# Design review: a minibinder against a Verrucomicrobiota carrier domain-containing protein

The target, a carrier domain-containing protein from a Verrucomicrobiota bacterium (possibly just one domain): MPTELTDEQIKKVNHEFRRCREGTAEAIINLRRTGDTALIPEILRGIVWRYVRPEAREQVEKASLETPLSALGMDSLMMLEVVLDVQDALDVTVEDAELRRVKTFNDVSELLMQRFTEIHQAA

The starting binder, 66 residues long: MSAEELERLFEELLERYPGTEAGYHVRRIYRHFERRRRRRGLSPSSRRSFRRNLEILLEHFGARLQ

Predicted complex (target, then binder):
């Protein structure tokens, strides 16, 4: 059975992620309803979009999955904000050691998909 | 650092920097800390992550607030 979300839960997600790239909050709601981890790369991109400088946003929208996150001009504070939002959106925890090993959008997306599956879908 | 020690650190930083840009980020991290503590408790890895998050923040803003 799909997970039902209350109107208040939907409103909270829409408010909390309102500053992300268009469609990000909707993708988070769909992830919570369906568990479809294929939505996670788009969610990650939308959250990264929020925290980069405005002039880098077009680059974030066009970035291939092999794009290094460092190429987007993110400093340690920006990455901290992204990680906090991603952990909240997906209800997962990511270890610092794991984050040090990832370089690209694809690396982060695969890590997140694995953690989401382990926490929410593993028996 | 224990969860109790982390909580005291959050509270001290919030009192020290109530209306600053650094204070905004401390409050945000603290909200995540409280949600995590209530929902699942704080594992050693979670405590390390929150401590590291505060270290990043303090390093970034520390010179301007001290």
């Amino acid at each position: 059975m799909p997970t039902e979300l209350t109107d208040e839960q939907i409103k909270k997600v829409n408010h909390e992620f309102r500053r992300c790239r268009e469609g990000t909050a909707e993708a988070i709601i769909n992830l919570r309803r369906t568990g479809d981890t294929a939505l996670i790369p788009e969610i990650l991109r939308g959250i990264v979009w929020r925290y980069v400088r405005p002039e880098a946003r077009e680059q974030v929208e066009k970035a291939s999955l092999e794009t290094p996150l460092s190429a987007l001009g993110m400093d340690s504070l920006m990455m901290l904000e992204v990680v906090l939002d991603v952990q909240d959106a997906l209800d997962v925890t990511v270890e610092d050691a794991e984050l040090r090993r990832v370089k690209t959008f694809n690396d982060v997306s695969e890590l997140l998909m694995q953690r989401f599956t382990e926490i929410h879908q593993a028996a | 650092m224990s969860a109790e020690e982390l909580e005291r650190l959050f509270e001290e930083l919030l009192e020290r920097y109530p209306g600053t840009e650094a204070g905004y980020h401390v409050r945000r991290i603290y909200r995540h800390f409280e949600r995590r503590r209530r929902r699942r408790g704080l594992s050693p890895s979670s405590r390390r992550s929150f401590r590291r998050n505060l270290e990043i923040l303090l390093e970034h803003f520390g010179a301007r607030l001290q």

The site is largely helical. Target Leu77, Leu80 and Leu84 form a hydrophobic strip, accompanied by the acidic Glu81, Asp85, Asp88, Asp91, Glu95 and Asp96. The binder meets it with its second and third helices, mainly through arginines and histidines. All structures and binding outcomes here are computed, not measured.

Each round changes binder residues in the baseline, the best design so far.

## Round 1: His32Ile/Arg40Phe

Compared with the starting design, His32Ile/Arg40Phe is predicted to reduce affinity. On binder helix 2, His32 rests against target Leu84 and Asp88, while Arg40 only grazes target Ile119. The variant cannot be placed reliably. Isoleucine may lack the polarity this boundary between leucine and acid needs, though neither change is tested alone.

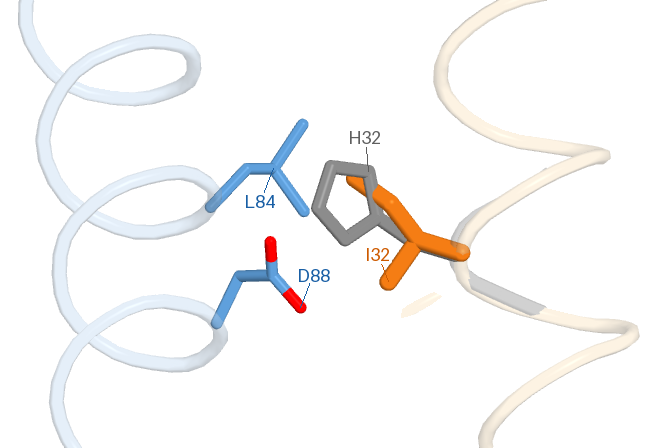
His32Ile overlaid on the earlier pose, with the old side chain gray, the new one orange, and target Leu84 and Asp88 blue. Each close-up shows one of several predicted models, with close polar atoms joined by dashes; only those that persist from model to model count as bonds in the text.

## Round 2: Arg35Ser

For binding, Arg35Ser is predicted to be beneficial. This helix 2 position gives up a salt bridge to target Asp88, and serine finds no lasting partner, while binder Arg28 gains packing against target Leu84. Removing one arginine from a crowded, positive face may let another settle better. The change is carried forward.

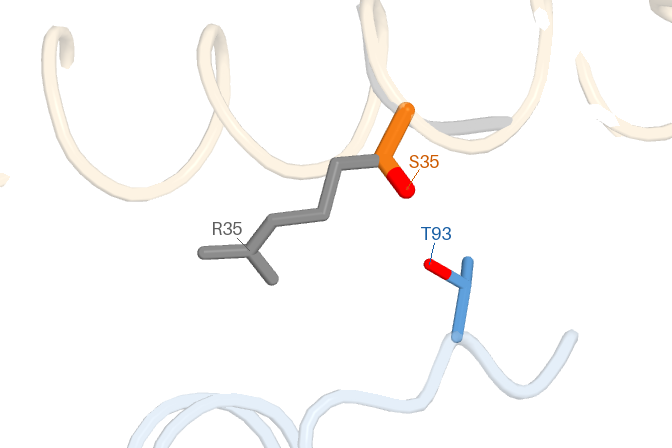
Arg35Ser near target Thr93, with the old binder overlaid on the new pose.

## Round 3: Arg31Met/Arg52Ser/Asn53Val/Ile56Trp

With Arg31Met/Arg52Ser/Asn53Val/Ile56Trp, predicted affinity falls sharply. In the baseline, binder Arg31 pairs with target Asp88. On helix 3, Arg52 lies near target Arg100, Asn53 touches target Leu80, and Ile56 touches target Ser76 and Leu80. No dependable pose emerges for the variant. The lost charge pair or the bulky tryptophan could outweigh any relief from repulsion between the arginines.

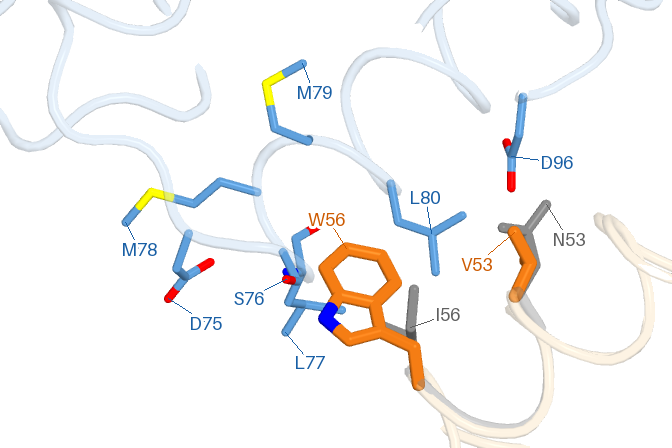
Ile56Trp and Asn53Val overlaid on the earlier pose, near target Ser76, Leu77 and Leu80.

## Round 4: Ile29Val/Ser35Lys/Ser49Thr/Asn53Gln

The Ile29Val/Ser35Lys/Ser49Thr/Asn53Gln variant is expected to gain a great deal of affinity. On helix 3, Ser49 simply rests against target Asp96, whereas Thr49 packs against target Glu95 and Asp96 and hydrogen-bonds to Glu95 and the Asp96 backbone. Threonine keeps the hydroxyl and adds a methyl group, which plausibly helps hold it in place.

Binder Lys35 forms a new salt bridge with target Asp91, a different partner from the original arginine's. Gln53 keeps the contact with target Leu80, which binder Leu57 now joins. Val29 only brushes target Leu80 and Leu84, where isoleucine packs against the latter. Elsewhere, binder Arg28 loses its bridge to target Glu81, and His32 its packing against target Asp88. The gain cannot be assigned to one change, and all four enter the baseline.

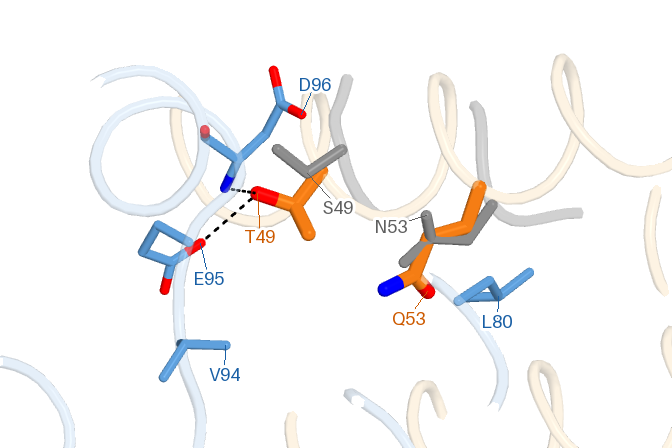
Ser49Thr and Asn53Gln with target Leu80, Val94, Glu95 and Asp96.

## Round 5: His32Tyr/Arg52Phe

Against the baseline, His32Tyr/Arg52Phe is predicted to reduce affinity greatly. Binder His32 fits against target Leu84 and Gln87 and hydrogen-bonds to Asp88, while binder Arg52 forms a salt bridge with target Asp96. The variant's placement is uncertain. Tyrosine may be too large for the histidine's niche, and phenylalanine cannot pair with an acid.

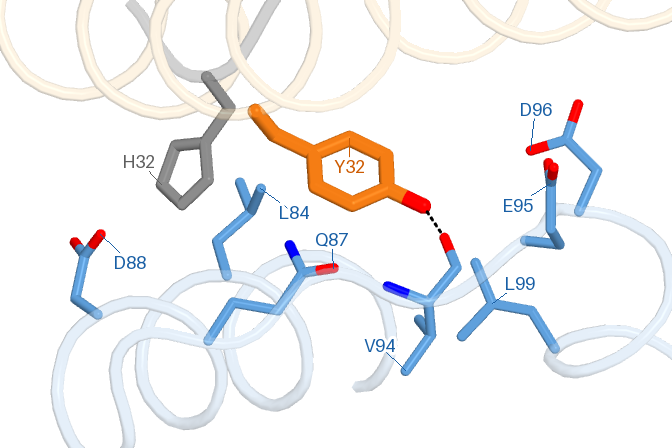
His32Tyr among target residues including Leu84, Gln87 and Asp88.

## Round 6: Ala22Met/His25Lys/Ser46Asp/Ile56Glu

For modelled binding, Ala22Met/His25Lys/Ser46Asp/Ile56Glu is strongly detrimental. Position 22 has no stable contact either way. Lys25 turns a hydrogen bond with target Glu81 into a salt bridge, and Glu56 replaces packing against target Ser76 with a hydrogen bond. However, Asp46 loses serine's bond to target Glu95, and binder Thr49 loses its bonds to target Glu95 and Asp96. Adding acids against an acidic surface may displace helix 3, at a cost the new contacts cannot repay.

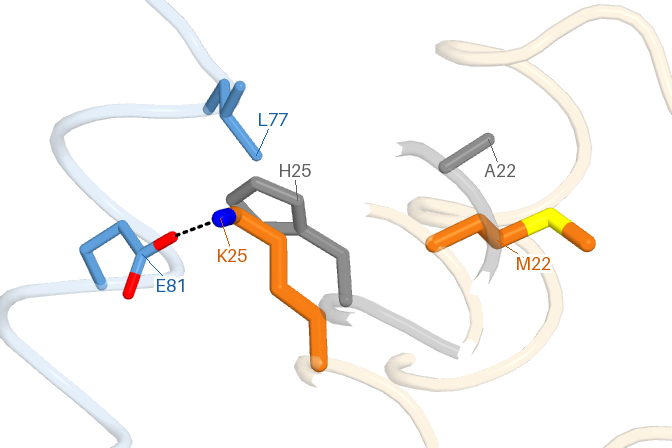
His25Lys and Ala22Met with target Leu77 and Glu81.

## Round 7: Arg40His/Leu58Ala

With Arg40His/Leu58Ala, affinity is expected to increase. Binder position 40 loses its faint touch on target Ile119, and position 58, on helix 3, has no regular partner before or after. The contacts do not explain the gain. Both changes are kept.

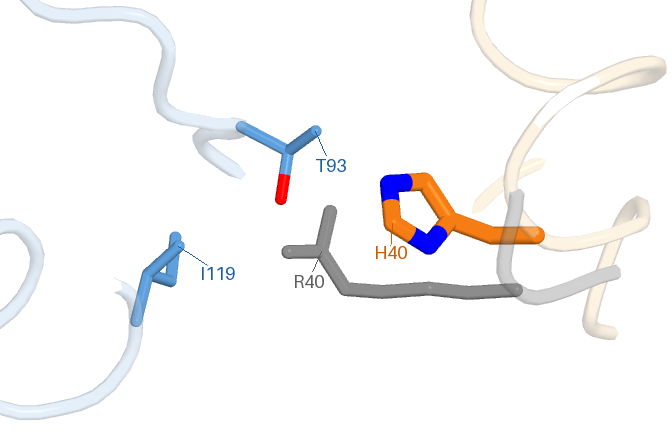
Arg40His with target Thr93 and Ile119.

## Round 8: Thr49Tyr/His60Leu

The Thr49Tyr/His60Leu variant is predicted to lose much of its affinity. Binder Thr49 ties helix 3 to target Glu95 and Asp96, and His60 leans on target Leu77. No convincing complex is found after the changes. Leucine should be compatible with another leucine, so suspicion falls more on tyrosine, whose ring moves the hydroxyl far from where threonine holds it.

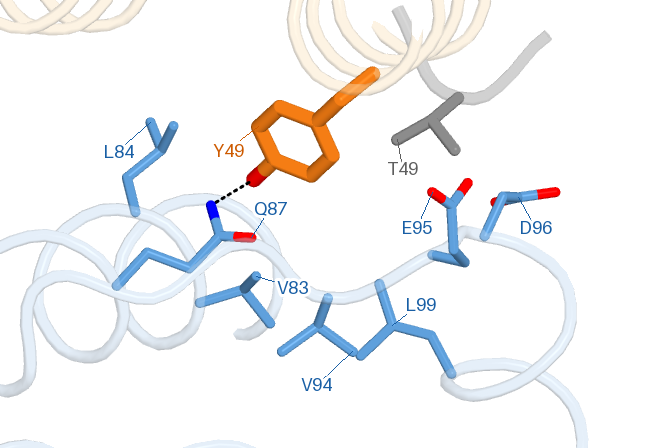
Thr49Tyr among target residues including Val94, Glu95 and Asp96.

## Round 9: Arg36Asp/Ser46Thr

Relative to the baseline, Arg36Asp/Ser46Thr is predicted to weaken binding. From helix 2, Arg36 hydrogen-bonds to target Gln87, lies against Thr93 and pairs with Glu95. Aspartate keeps only a glancing contact with Thr93. Binder positions 46 and 49 both lose their hydrogen bonds to target Glu95. Charge reversal beside that glutamate is a likely cause, despite new contacts elsewhere on helix 2.

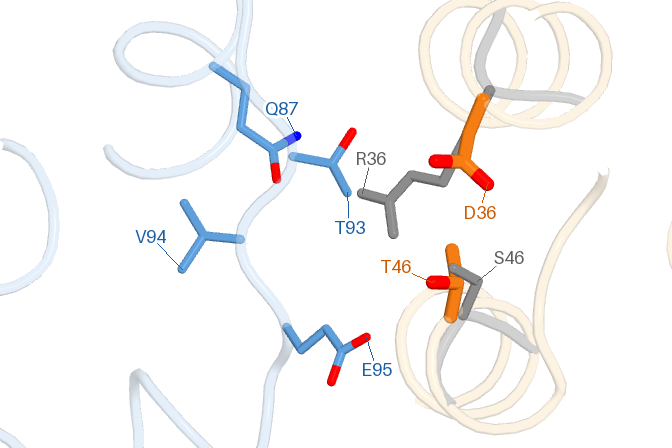
Arg36Asp and Ser46Thr with target Gln87, Thr93, Val94 and Glu95.

## Round 10: His25Phe/Arg28Leu/Arg39Tyr/Phe61Arg

For binding, His25Phe/Arg28Leu/Arg39Tyr/Phe61Arg is computed to be highly detrimental. Binder His25, Arg28 and Arg39 make polar contacts with target Glu81, Asp85 and Asp91 respectively, while binder Phe61 covers target Leu77. The variant has no trustworthy pose. The chemistry appears mismatched twice over, with greasy side chains facing acids and a charge facing leucine.

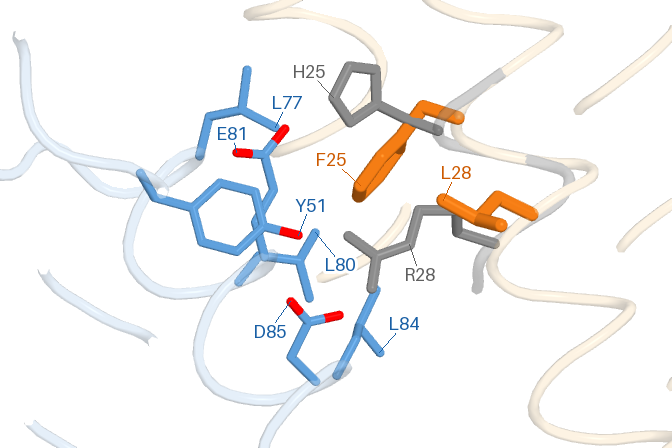
Arg28Leu and His25Phe overlaid on the earlier pose, near target Leu77, Glu81, Leu84 and Asp85.

## Round 11: Leu57Gln

With Leu57Gln, predicted affinity drops steeply. Leu57, on helix 3, packs against target Leu80, and with glutamine the binder no longer docks convincingly. This lone change suggests that the position needs a hydrophobic side chain, probably because burying an amide without hydrogen-bond partners is costly.

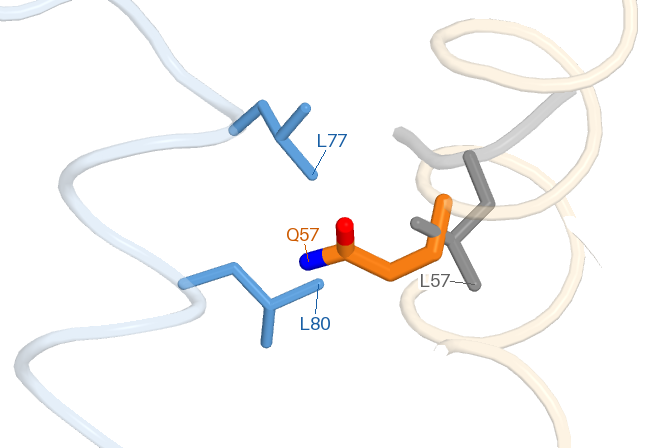
Leu57Gln overlaid on the earlier pose, beside target Leu77 and Leu80.

## Round 12: Arg28Lys/Ser46Arg

The Arg28Lys/Ser46Arg variant is expected to bind far more weakly. Lys28 retains arginine's contacts with target Leu84 and Asp85, adding a hydrogen bond to Tyr51 and a salt bridge to Glu81. Arg46 exchanges serine's hydrogen bond to target Glu95 for a salt bridge and touches target Thr93. Meanwhile, binder Arg36 loses its bridge to that glutamate, and Thr49 stops packing against it. The new arginine may crowd out better-placed neighbours.

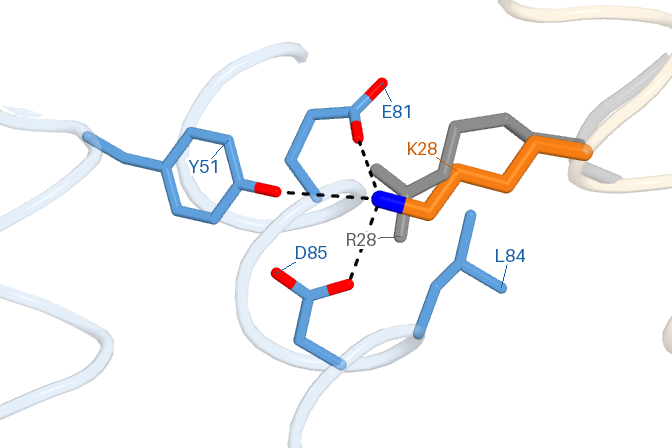
Arg28Lys with target Tyr51, Glu81, Leu84 and Asp85.

## Round 13: Arg52Asn/Phe61Tyr

Compared with the baseline, Arg52Asn/Phe61Tyr is predicted to cut affinity severely. Asn52 hydrogen-bonds to target Asp96 in place of arginine's packing, and Tyr61 scarcely reaches target Leu77, which phenylalanine covers. Both changes thin the packing along helix 3, and either could be responsible.

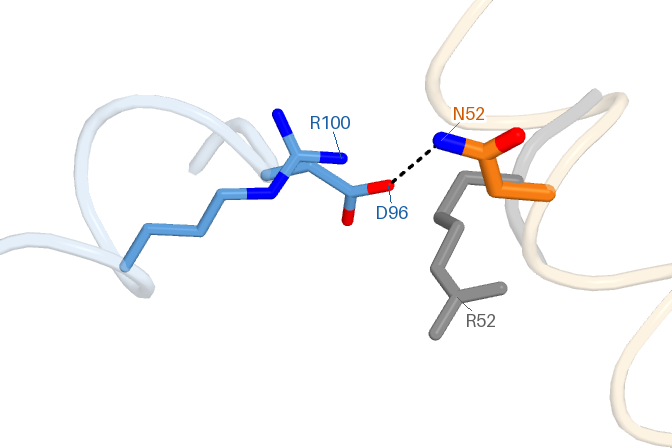
Arg52Asn with target Asp96 and Arg100.

## Round 14: Arg28Lys/Ala63Ile

For predicted binding, Arg28Lys/Ala63Ile is beneficial. Lys28 again adds target Tyr51 and Glu81 to its partners, and binder Arg31 gains a bridge to target Asp88. Position 63, in a binder loop, has no persistent contact in either form. This time the contacts around target Glu95 survive, which points to Ser46Arg as the liability in round 12, although Ile63 may also help indirectly. Both changes join the baseline.

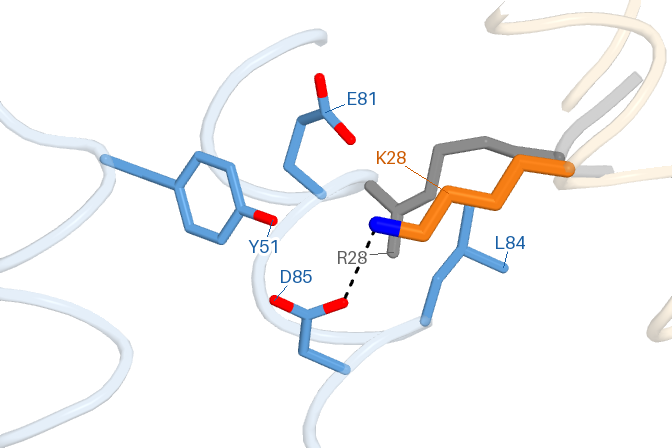
Arg28Lys beside target Tyr51, Glu81, Leu84 and Asp85.

## Round 15: Arg36Tyr/Ser45Ile

With Arg36Tyr/Ser45Ile, affinity is expected to decrease sharply. Binder Arg36 engages target Gln87, Thr93 and Glu95, while binder Ser45 merely skims that glutamate. The variant's binding position is unresolved. As in round 9, losing the long, positive side chain is a plausible cause, but neither round isolates it.

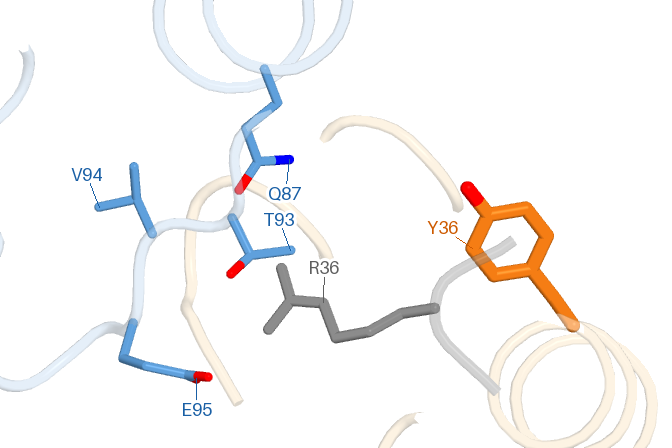
Arg36Tyr overlaid on the earlier pose, near target Gln87, Thr93 and Glu95.

## Round 16: Arg39Trp/Leu57Ile

The Arg39Trp/Leu57Ile variant is predicted to keep roughly the baseline's affinity. Trp39 gives up the salt bridge to target Asp91, while Ile57 maintains packing against target Leu80, consistent with a need for hydrophobicity there. Binder His25 and Val29 gain packing against target Leu77 and Leu80 respectively, perhaps offsetting a loss. Neither change is kept.

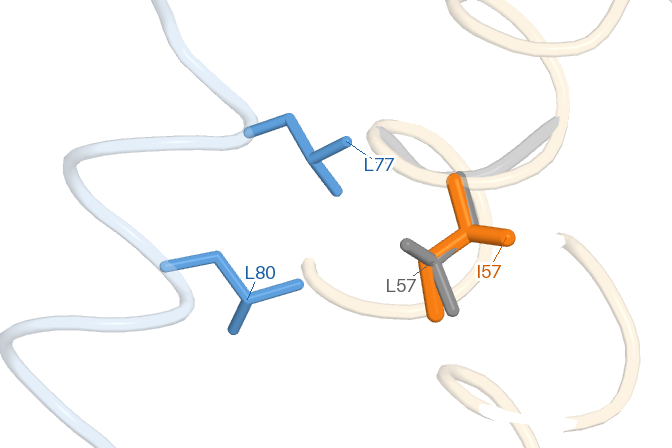
Leu57Ile with target Leu77 and Leu80.

## Round 17: Lys28Ile/Phe61Trp

Against the baseline, Lys28Ile/Phe61Trp is predicted to lower affinity greatly. Isoleucine cannot reproduce lysine's polar bonds to target Tyr51, Glu81 and Asp85, and tryptophan may be too bulky for phenylalanine's place against target Leu77. Without a reliable pose, both explanations remain tentative.

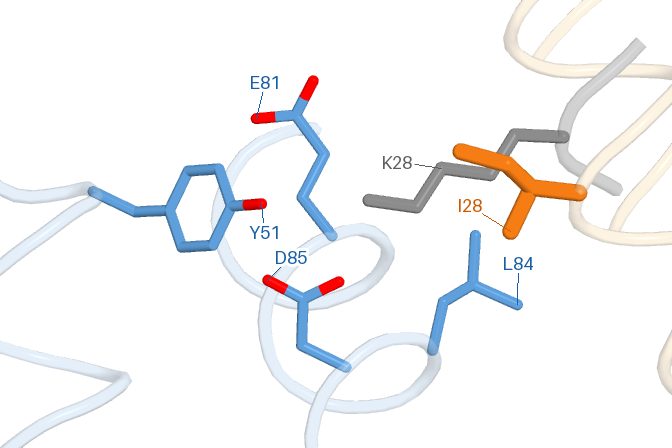
Lys28Ile with target Tyr51, Glu81, Leu84 and Asp85.

## Round 18: Arg39Gln/Ser45Thr

For modelled binding, Arg39Gln/Ser45Thr is about neutral. Gln39 drops the bridge to target Asp91, while Thr45 makes fuller contact with target Glu95 than serine does. Together with round 16, this suggests that Arg39 is replaceable, perhaps because binder Lys35 pairs with the same acid. The baseline stands.

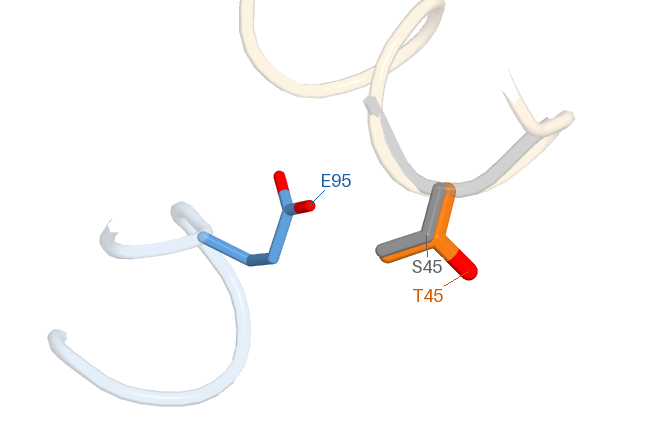
Ser45Thr with target Glu95.

## The final design

The best design comes from round 14: MSAEELERLFEELLERYPGTEAGYHVRKVYRHFEKRRRRHGLSPSSRRTFRRQLEILAEHFGIRLQ

It carries Arg28Lys/Ile29Val/Arg35Lys/Arg40His/Ser49Thr/Asn53Gln/Leu58Ala/Ala63Ile. Its interface is modelled with confidence, and it is predicted to bind far better than the start.

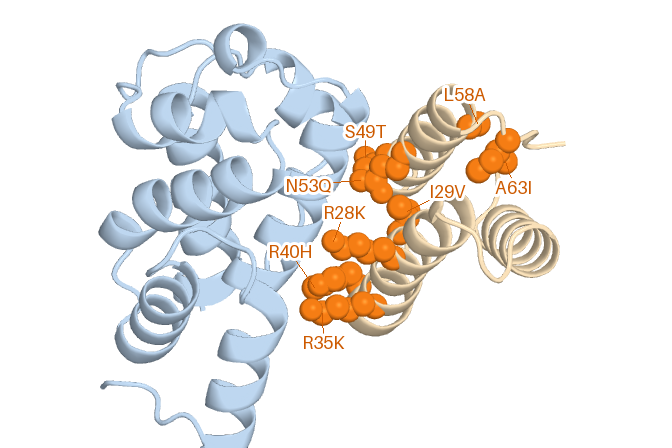
The final complex, with the target pale blue, the binder pale orange, and side chains that differ from the start as orange spheres.

## What this target wants from a binder

On binder helix 2, the predictions favor positive and hydrogen-bonding side chains matched to particular acids: Lys28 for target Glu81 and Asp85, Arg31 for target Asp88, Lys35 for target Asp91, and Arg36 for target Glu95. Histidines suit positions 25 and 32, where the target's acids border its leucines. Not every salt bridge appears useful, since Arg39 can be replaced and removing Arg35 improves predicted binding.

On helix 3, they favor small hydroxyl side chains, Ser46 and Thr49, beside target Glu95, followed by packing from Arg52, Gln53, Ile56 and His60. Leucine or isoleucine at 57 suits target Leu80, and phenylalanine at 61 suits target Leu77.

The clearest thing to avoid is a polar residue such as glutamine at binder position 57. Evidence from combined changes also argues against acids at 36, 46 or 56, hydrophobic residues at 28, larger rings at 32, 49, 56 or 61, and an arginine at 46 that competes with the existing contacts to target Glu95.